# Recognizing a Two-Helix Surface: A Nanobody Against a DNA Repair Methyltransferase

The target is the methylated-DNA–[protein]-cysteine S-methyltransferase of Methanocella sp. CWC-04, possibly one domain of it. Proteins of this family repair alkylated DNA by moving the alkyl group onto one of their own cysteines. The binder is a nanobody, numbered here sequentially from its first residue. Every structure and every verdict on binding below was computed; nothing was measured in a laboratory.

Target sequence: MVLELEGDVIKKLSFQSEKPNIRRTSSEVVKDLEEYFDTGKIDMSKYRTDLSGLTEFEKRVLKATSDIPPGKTMAYSEVAKAAGNPGAARAVGNVLAKNPFPVIIPCHRVVAKNSIGGFTGDINVKIALLKLEGAIKQ

Starting nanobody sequence: QVQLQESGGGLVQAGGSLRLSCAASGNTFSILLTGWYRQAPGKEREFVAGILGTLTLYADSVKGRFTISRDNAKNTVYLQMNSLKPEDTAVYYCAADDVLRRLNYWGQGTQVTVSS

The two are predicted to dock like this:
Amino acid sequence: MVLELEGDVIKKLSFQSEKPNIRRTSSEVVKDLEEYFDTGKIDMSKYRTDLSGLTEFEKRVLKATSDIPPGKTMAYSEVAKAAGNPGAARAVGNVLAKNPFPVIIPCHRVVAKNSIGGFTGDINVKIALLKLEGAIKQ
Amino acid sequence: QVQLQESGGGLVQAGGSLRLSCAASGNTFSILLTGWYRQAPGKEREFVAGILGTLTLYADSVKGRFTISRDNAKNTVYLQMNSLKPEDTAVYYCAADDVLRRLNYWGQGTQVTVSS
């Protein structure tokens, strides 16, 4: 896996298998990701991400989401309230479905009131991440 | 790019056992949810088992009978299937989910047939 960085800001995540001459970048973020997937205890929200293409509401949603610690969850409505727009729970879901930095911005920690909620791609990824963090029972 | 190759399928009598293997190329399993899905004729593909780091997941229908494991040195994930039932008859697909890139990779599938 290769990260593109500008200073301390993560610009792009890529999986690199076909271009042997592409320069590898920061090993600290990669090591923390590996330890996170092993233990569920590394707080990846300490890394800054480039959100420059997003609206102010989208940034507020992702910021509120980044504040959820490993092992905790928030409801979509609670994130909407924290983002300054109570009642926008569906809009929060749409923002999280397009999260450009999954895991680093922990959209999997946002759940429905009575269910695990949705997840872009495979719902079993969300279940696995929540179990890894101890947020739901194994 | 991740490529997945399944093996170990076949015909087995009810109560028997099989071990499926999934060899992966070009990745590390520590950052992928790797696992098994199955599809019986006329039915939707369903989750069977997955592994992410040290965490294992099982569908309720296979819990206690199937065991998923990983050999990182060989980049291979195994599904040990015990106490097989005719209802387990399906094409079994290896899948890997790249959580960070939101990309899924699928193998070509291997047939498991459990006769009564």
């Amino acid at each position: 896996m290769v990260l593109e960085l500008e200073g301390d800001v993560i610009k792009k995540l890529s999986f690199q298998s076909e271009k042997p001459n592409i320069r590898r970048t920061s090993s600290e973020v990669v090591k923390d990701l590996e330890e996170y997937f092993d233990t569920g205890k590394i707080d990846m929200s300490k890394y800054r991400t480039d959100l420059s293409g997003l609206t102010e509401f989208e940034k507020r949603v992702l910021k509120a989401t980044s504040d959820i610690p490993p092992g905790k969850t928030m409801a979509y409505s609670e994130v909407a309230k924290a983002a300054g727009n109570p009642g926008a729970a569906r809009a929060v879901g749409n923002v999280l479905a397009k999260n450009p930095f999954p895991v680093i911005i922990p959209c999997h920690r946002v759940v429905a009131k009575n269910s695990i909620g949705g997840f872009t791609g495979d719902i079993n990824v969300k279940i696995a991440l929540l179990k890894l963090e101890g947020a739901i029972k194994q | 790019q991740v490529q997945l190759q399944e093996s170990g399928g076949g015909l087995v009598q009810a109560g028997g056992s099989l071990r499926l293997s999934c060899a992966a190329s070009g990745n590390t399993f520590s950052i992928l949810l790797t696992g098994w899905y199955r599809q019986a004729p006329g039915k939707e593909r369903e989750f069977v088992a997955g592994i992410l780091g040290t965490l294992t997941l099982y569908a309720d229908s296979v819990k206690g009978r199937f065991t998923i494991s990983r050999d990182n040195a060989k980049n291979t994930v195994y599904l040990q299937m015990n106490s097989l039932k005719p209802e387990d008859t399906a094409v079994y697909y290896c899948a890997a989910d790249d959580v960070l890139r939101r990309l899924n990779y699928w193998g070509q599938g291997t047939q498991v047939t459990v006769s009564s």

## The site

The nanobody was modelled against a largely hydrophobic surface. One target helix contributes L33 and F37; another runs from N124 through V125 and A128 to K131. Loops add F15, P102, V103 and the acidic D122.

In the starting design, CDR2 leucines L52, L55 and L57 covered A128 and its neighbors. L33 of CDR1 sat against the target's N124, V125 and A128. In CDR3, L100 reached the target's M1, L33 and V103, while the side chain of R102 hydrogen-bonded to the backbone of L96, A97 and N99. One feature looked awkward: the binder's D97 lay close to D122, a residue of like charge.

Each variant below was built on the best design so far and replaced it only if predicted to be better.

## T54K + V99Y

This variant joined T54K in CDR2 to V99Y in CDR3, and it is expected to reduce affinity. The best design so far stayed as it was.

T54 had made only a slight contact with the target's D38, whereas V99 rested on V103 and V125. No reliable placement was predicted for the variant, so its new contacts cannot be described. Tyrosine is much larger than valine and carries a polar hydroxyl, which may suit this small hydrophobic contact poorly. Lysine's charge should not in itself clash with D38, but the pair does not show which change did the harm.

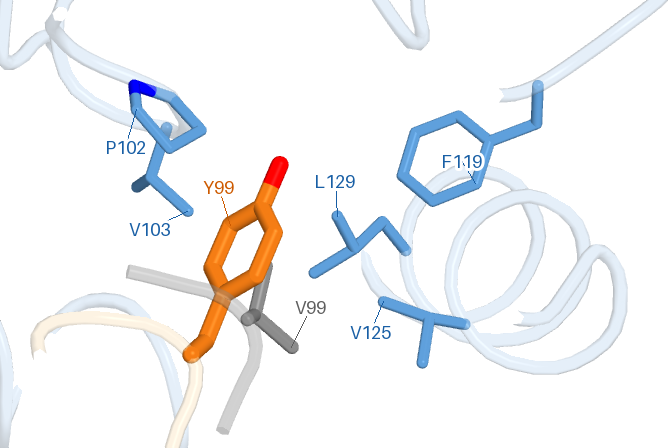
Close-up of V99Y, with the old side chain in gray, the new one in orange and the target's P102, V103, F119, V125 and L129 in blue. In every panel, a dashed line is a polar contact in that particular model; only those that persist from model to model count as bonds in the text.

## G53A + L100E

G53A in CDR2 and L100E in CDR3 were tried together, and the variant is predicted to be strongly harmful. It was set aside.

G53 had only brushed the target's F37. L100 was far more engaged, lying against the target's M1, L33 and V103. The variant's own pose was too uncertain to read, but a negative charge placed among such hydrophobic side chains would probably be costly. That makes L100E the likelier culprit, though G53A was never tested apart from it.

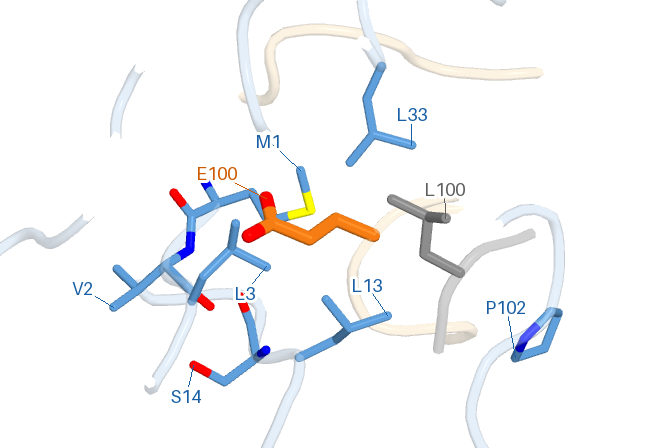
Close-up of L100E, laid onto the earlier design's pose, near the target's M1, L3, L13, L33 and P102.

## F29L + L32G

Here two CDR1 residues became smaller, F29L and L32G. The variant is expected to enhance affinity, and it became the best design so far.

Neither position held a steady contact with the target, before or after. The differences appeared elsewhere: L57 gained N124 but lost A128, L100 let go of V103, and R102 lost its hydrogen bond to the backbone of L96. These shifts do not explain an improvement, and the benefit cannot be assigned to either change.

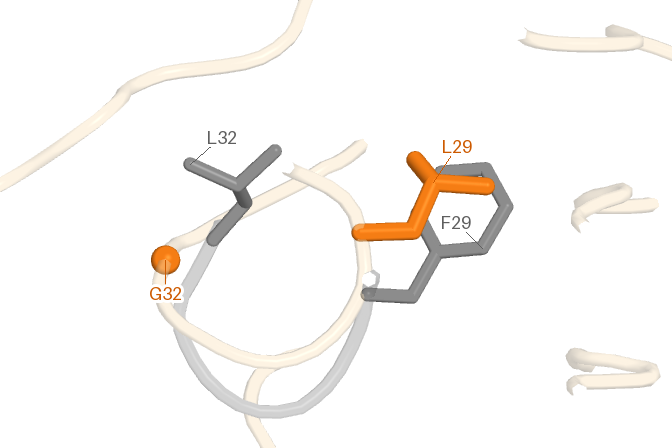
Close-up of F29L and L32G, with no target residue close enough to be drawn.

## L100R + R102Y

Two CDR3 changes, L100R and R102Y, made up this variant, which scores far below the best design so far in the predictions. Neither was kept.

L100 had been resting on the target's L33. The side chain of R102 was hydrogen-bonded to the backbone of N99 and lay against P102 and T120 of the target. With no dependable pose for the variant, the old contacts are the only guide. They suggest a double loss: a charge arrived where a hydrophobic side chain had sat, and a well-anchored arginine disappeared. The two effects cannot be separated.

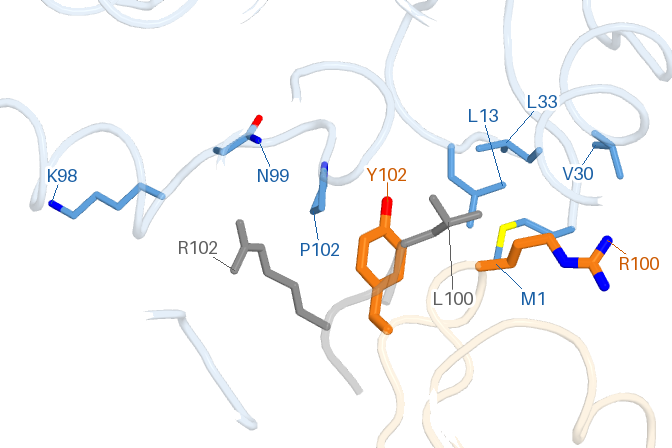
Close-up of R102Y and L100R, laid onto the earlier design's pose, near the target's M1, L33, K98, N99 and P102.

## L33M + V99A

L33M in CDR1 was paired with V99A in CDR3, and the variant is predicted to be harmful. The previous design was retained.

M33 kept the contacts of L33 with the target's N124 and V125. Position 99 changed more: valine had lightly touched P102, V103 and V125, while alanine kept only a faint contact with P102. The whole pose also shifted, bringing I31 onto the target's E34 and taking R102 off T120. Alanine's smaller hydrophobic surface may account for the loss, but L33M cannot be cleared.

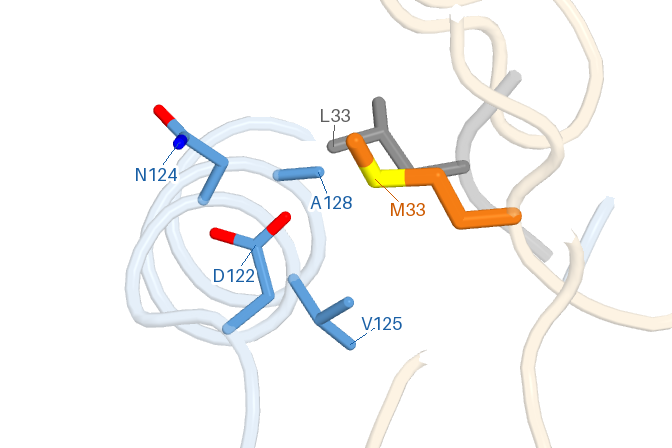
Close-up of L33M beside the target's D122, N124, V125 and A128.

## D97N + V99I

Both changes, D97N and V99I, fell in CDR3. Together they are expected to enhance affinity, and the variant became the best design so far.

D97 had sat near the target's D122, two negative charges side by side. N97 is neutral and kept its contact with V125. I99, one carbon larger than valine, settled against F37, V125 and L129 of the target, where V99 had made only light contacts. R101 also gained F15. Relief of the charge repulsion and a fuller hydrophobic contact are both plausible reasons, and the data do not divide the credit between them.

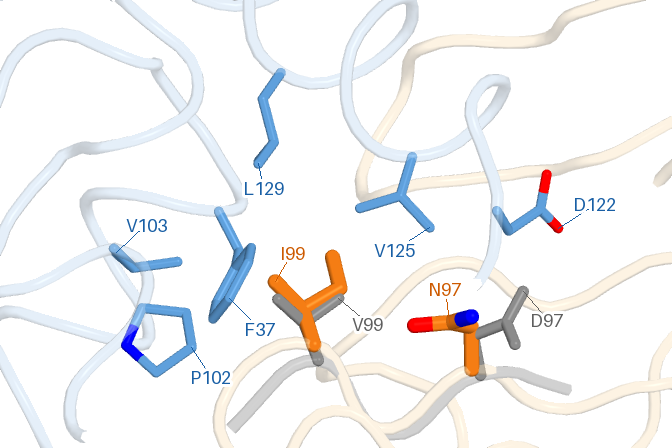
Close-up of V99I and D97N beside the target's F37, D122, V125 and L129.

## L55F + L57W

In this variant two CDR2 leucines gave way to aromatic residues, L55F and L57W. It is predicted to be strongly harmful, so both leucines stayed.

L55 had covered the target's A128, K131 and Q138; F55 kept only K131. L57 had lain on I127 and K131, while W57 touched A128 instead. Although both replacements are hydrophobic, the larger rings found less to hold. The likely reason is size: this helical face seems to accept compact side chains more readily than bulky ones.

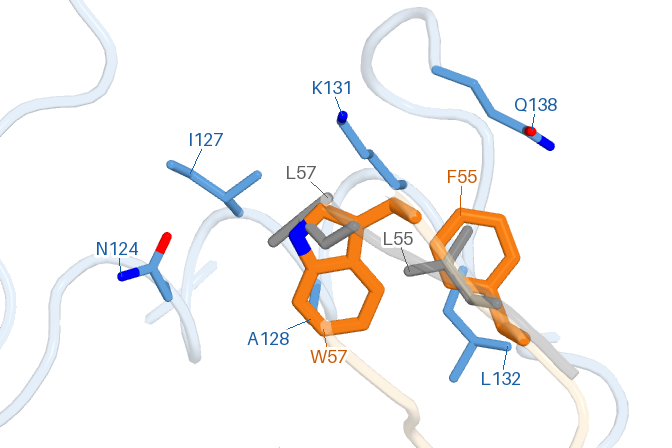
Close-up of L57W and L55F beside the target's N124, I127, A128, K131 and Q138.

## L33E + R102F

L33E in CDR1 and R102F in CDR3 were combined, and the variant scores far below the best design so far in the predictions. It was not carried forward.

L33 had been tucked against N124, V125 and A128 of the target. R102 held the backbone of L96 and N99 through side-chain hydrogen bonds and also lay on P102 and T120. The variant's pose could not be trusted. Still, glutamate would bring a charge to a hydrophobic contact, and phenylalanine has no side-chain group able to form the arginine's hydrogen bonds. Either could be to blame.

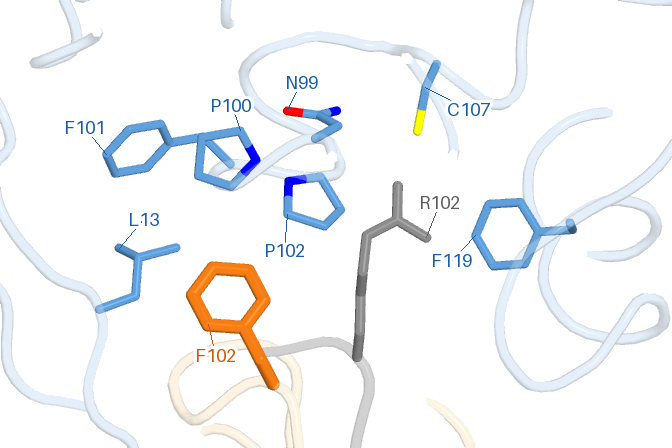
Close-up of R102F, laid onto the earlier design's pose, near the target's N99, P100, P102 and F119.

## I31T + L55V

This variant brought I31T in CDR1 together with L55V in CDR2. It is expected to enhance affinity, and it became the best design so far.

T31 kept the contact that I31 had made with the target's F37. V55 held on to A128 and K131 but exchanged Q138 for the more hydrophobic L132, and its neighbor L57 gained A128. A smaller hydrophobic side chain at position 55 may let CDR2 settle better on the helix, although the share owed to I31T is unknown.

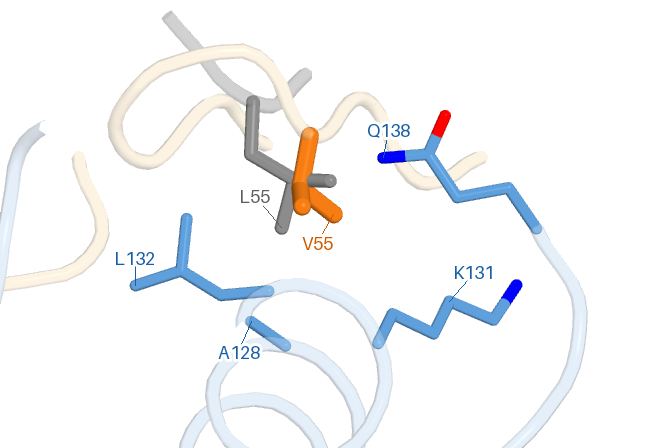
Close-up of L55V beside the target's A128, K131, L132 and Q138.

## G32T + L57K

G32T in CDR1 accompanied L57K in CDR2, and the pair is predicted to be strongly harmful. The best design so far was unchanged.

G32 had only grazed the target's F37, and T32 lost even that. L57 had spanned N124, I127, A128 and K131; K57 kept just the first two. Nearby, L52 exchanged L132 for L129, and V55 lost A128. A lysine here brings a positive charge near the target's own K131, a probable source of repulsion, so L57K is the more likely cause.

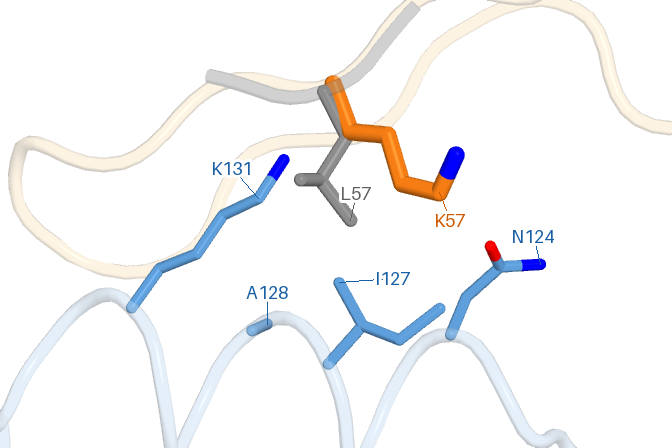
Close-up of L57K beside the target's N124, I127, A128 and K131.

## T31P + G32D

Two neighboring CDR1 changes, T31P and G32D, are together predicted to be harmless, with about the same standing as the best design so far, which was kept.

P31 stayed on the target's F37, as T31 had. D32 gave up the slight touch that G32 had made there. Farther away, L52 lost L132 and L100 lost the target's L33, yet the prediction barely moved. The edge of CDR1 therefore appears tolerant, at least to this combination.

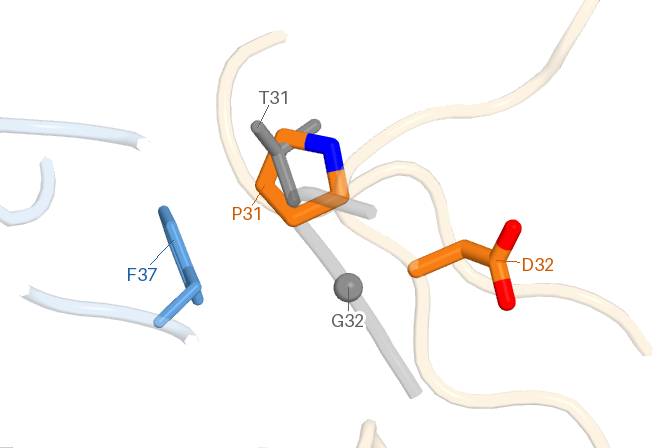
Close-up of T31P and G32D beside the target's F37.

## L29Y + T56N

L29Y in CDR1 and T56N in CDR2 left predicted affinity essentially level. The best design so far remained in place.

Y29 reached the target's F15, a contact that L29 had lacked. N56 lost the faint touch of T56 on Q138. L52 gained L129, while L57 lost A128. The new aromatic contact may have been offset by the losses in CDR2, though the contacts do not settle this.

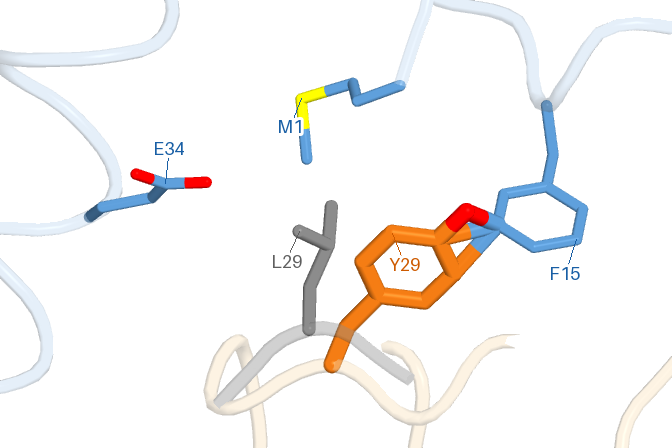
Close-up of L29Y beside the target's M1, F15 and E34.

## L52I + V55L

This CDR2 variant combined L52I with V55L, the latter restoring the original leucine. It is predicted to be harmful, and neither change was adopted.

I52 kept the target's F37 but lost A128 and L132. L55 retained every contact of V55 and added Q138, yet L57 lost A128. Elsewhere, L100 gained F15 and R101 formed a salt bridge with the target's E18. Those gains did not compensate. Leucine and isoleucine are equally greasy, so side-chain shape probably matters at position 52, but V55L may have contributed.

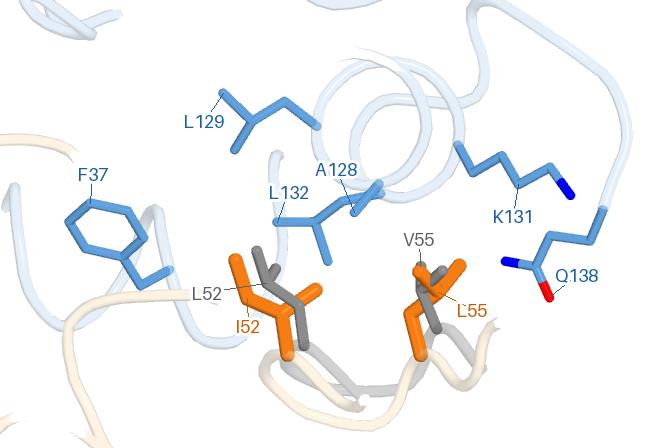
Close-up of V55L and L52I beside the target's F37, A128, K131, L132 and Q138.

## L52E + L100I

L52E in CDR2 was joined to L100I in CDR3, and the variant scores far below the best design so far in the predictions. It was dropped.

L52 had nestled among the target's F37, A128 and L132, and L100 among its M1, L33 and V103. No trustworthy pose emerged for the variant. Isoleucine preserves hydrophobic character, whereas glutamate sets a charge against a greasy patch, so L52E is the likelier cause, though not an isolated one.

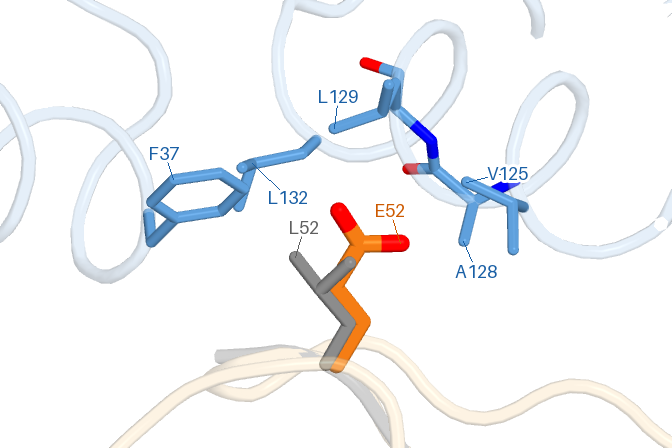
Close-up of L52E, laid onto the earlier design's pose, near the target's F37, A128, L129 and L132.

## V55Y + R102L

V55Y in CDR2 and R102L in CDR3 came together in a variant predicted to be strongly harmful. The best design so far stood.

Y55 formed a hydrogen bond to the target's K131 but lost A128 and L132. L102 still touched P102, but the side-chain hydrogen bonds of R102 to the backbone of A97 and N99 were gone, since leucine cannot make them. L52 gained L129. One new hydrogen bond evidently did not make up for the losses, whichever change weighed more.

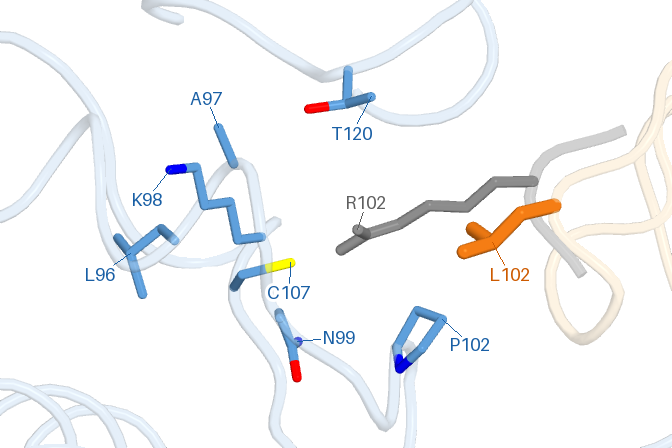
Close-up of R102L beside the target's A97, K98, N99, P102 and T120.

## The best design overall

The best design overall carries F29L, I31T, L32G, L55V, D97N and V99I, and its predicted affinity is far above that of the starting nanobody.

Best nanobody sequence: QVQLQESGGGLVQAGGSLRLSCAASGNTLSTGLTGWYRQAPGKEREFVAGILGTVTLYADSVKGRFTISRDNAKNTVYLQMNSLKPEDTAVYYCAANDILRRLNYWGQGTQVTVSS

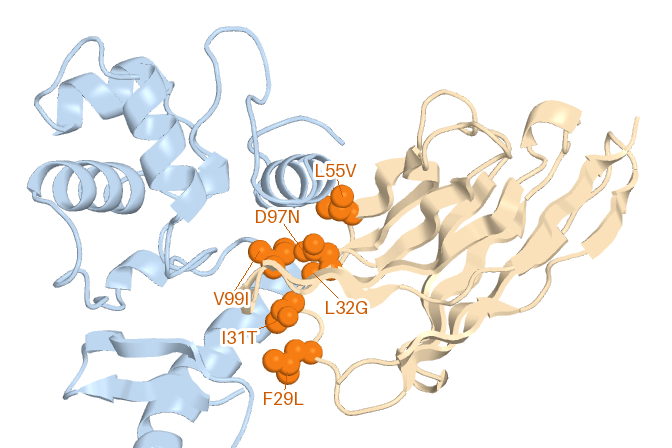
The whole complex, with the target in pale blue, the nanobody in pale orange and the side chains that differ from the start as orange spheres.

## What this target wants from a binder

The predictions favor a compact hydrophobic surface with one well-placed arginine. In CDR2, L52, V55 and L57 cover the helix around A128 and L132. Leucine did best at 52 and 57, and valine at 55. Aromatic residues at 55 and 57, and charges at 52 and 57, appeared only in variants predicted to be much weaker.

L33 belongs against the target's N124 and V125. Methionine kept those contacts in a weaker variant, and glutamate appeared in a much weaker one. L100 fills the hydrophobic corner formed by the target's M1, L33 and V103, where acidic and basic replacements both coincided with large predicted losses. At 99, isoleucine is favored over valine, while alanine and tyrosine came with losses. At 97, neutral asparagine is a sensible choice beside D122.

R102 is best kept for its hydrogen bonds to the target's backbone: tyrosine, phenylalanine and leucine all accompanied large predicted losses. Positions 29 and 31 seem more forgiving, and 32 may be too.

Because changes were made in pairs, these preferences are strongest where several variants agree, as at 102, and weaker where a single pair speaks, as at 97. What to avoid is clearer: charges buried against the hydrophobic helices, bulky rings over A128, and the loss of R102.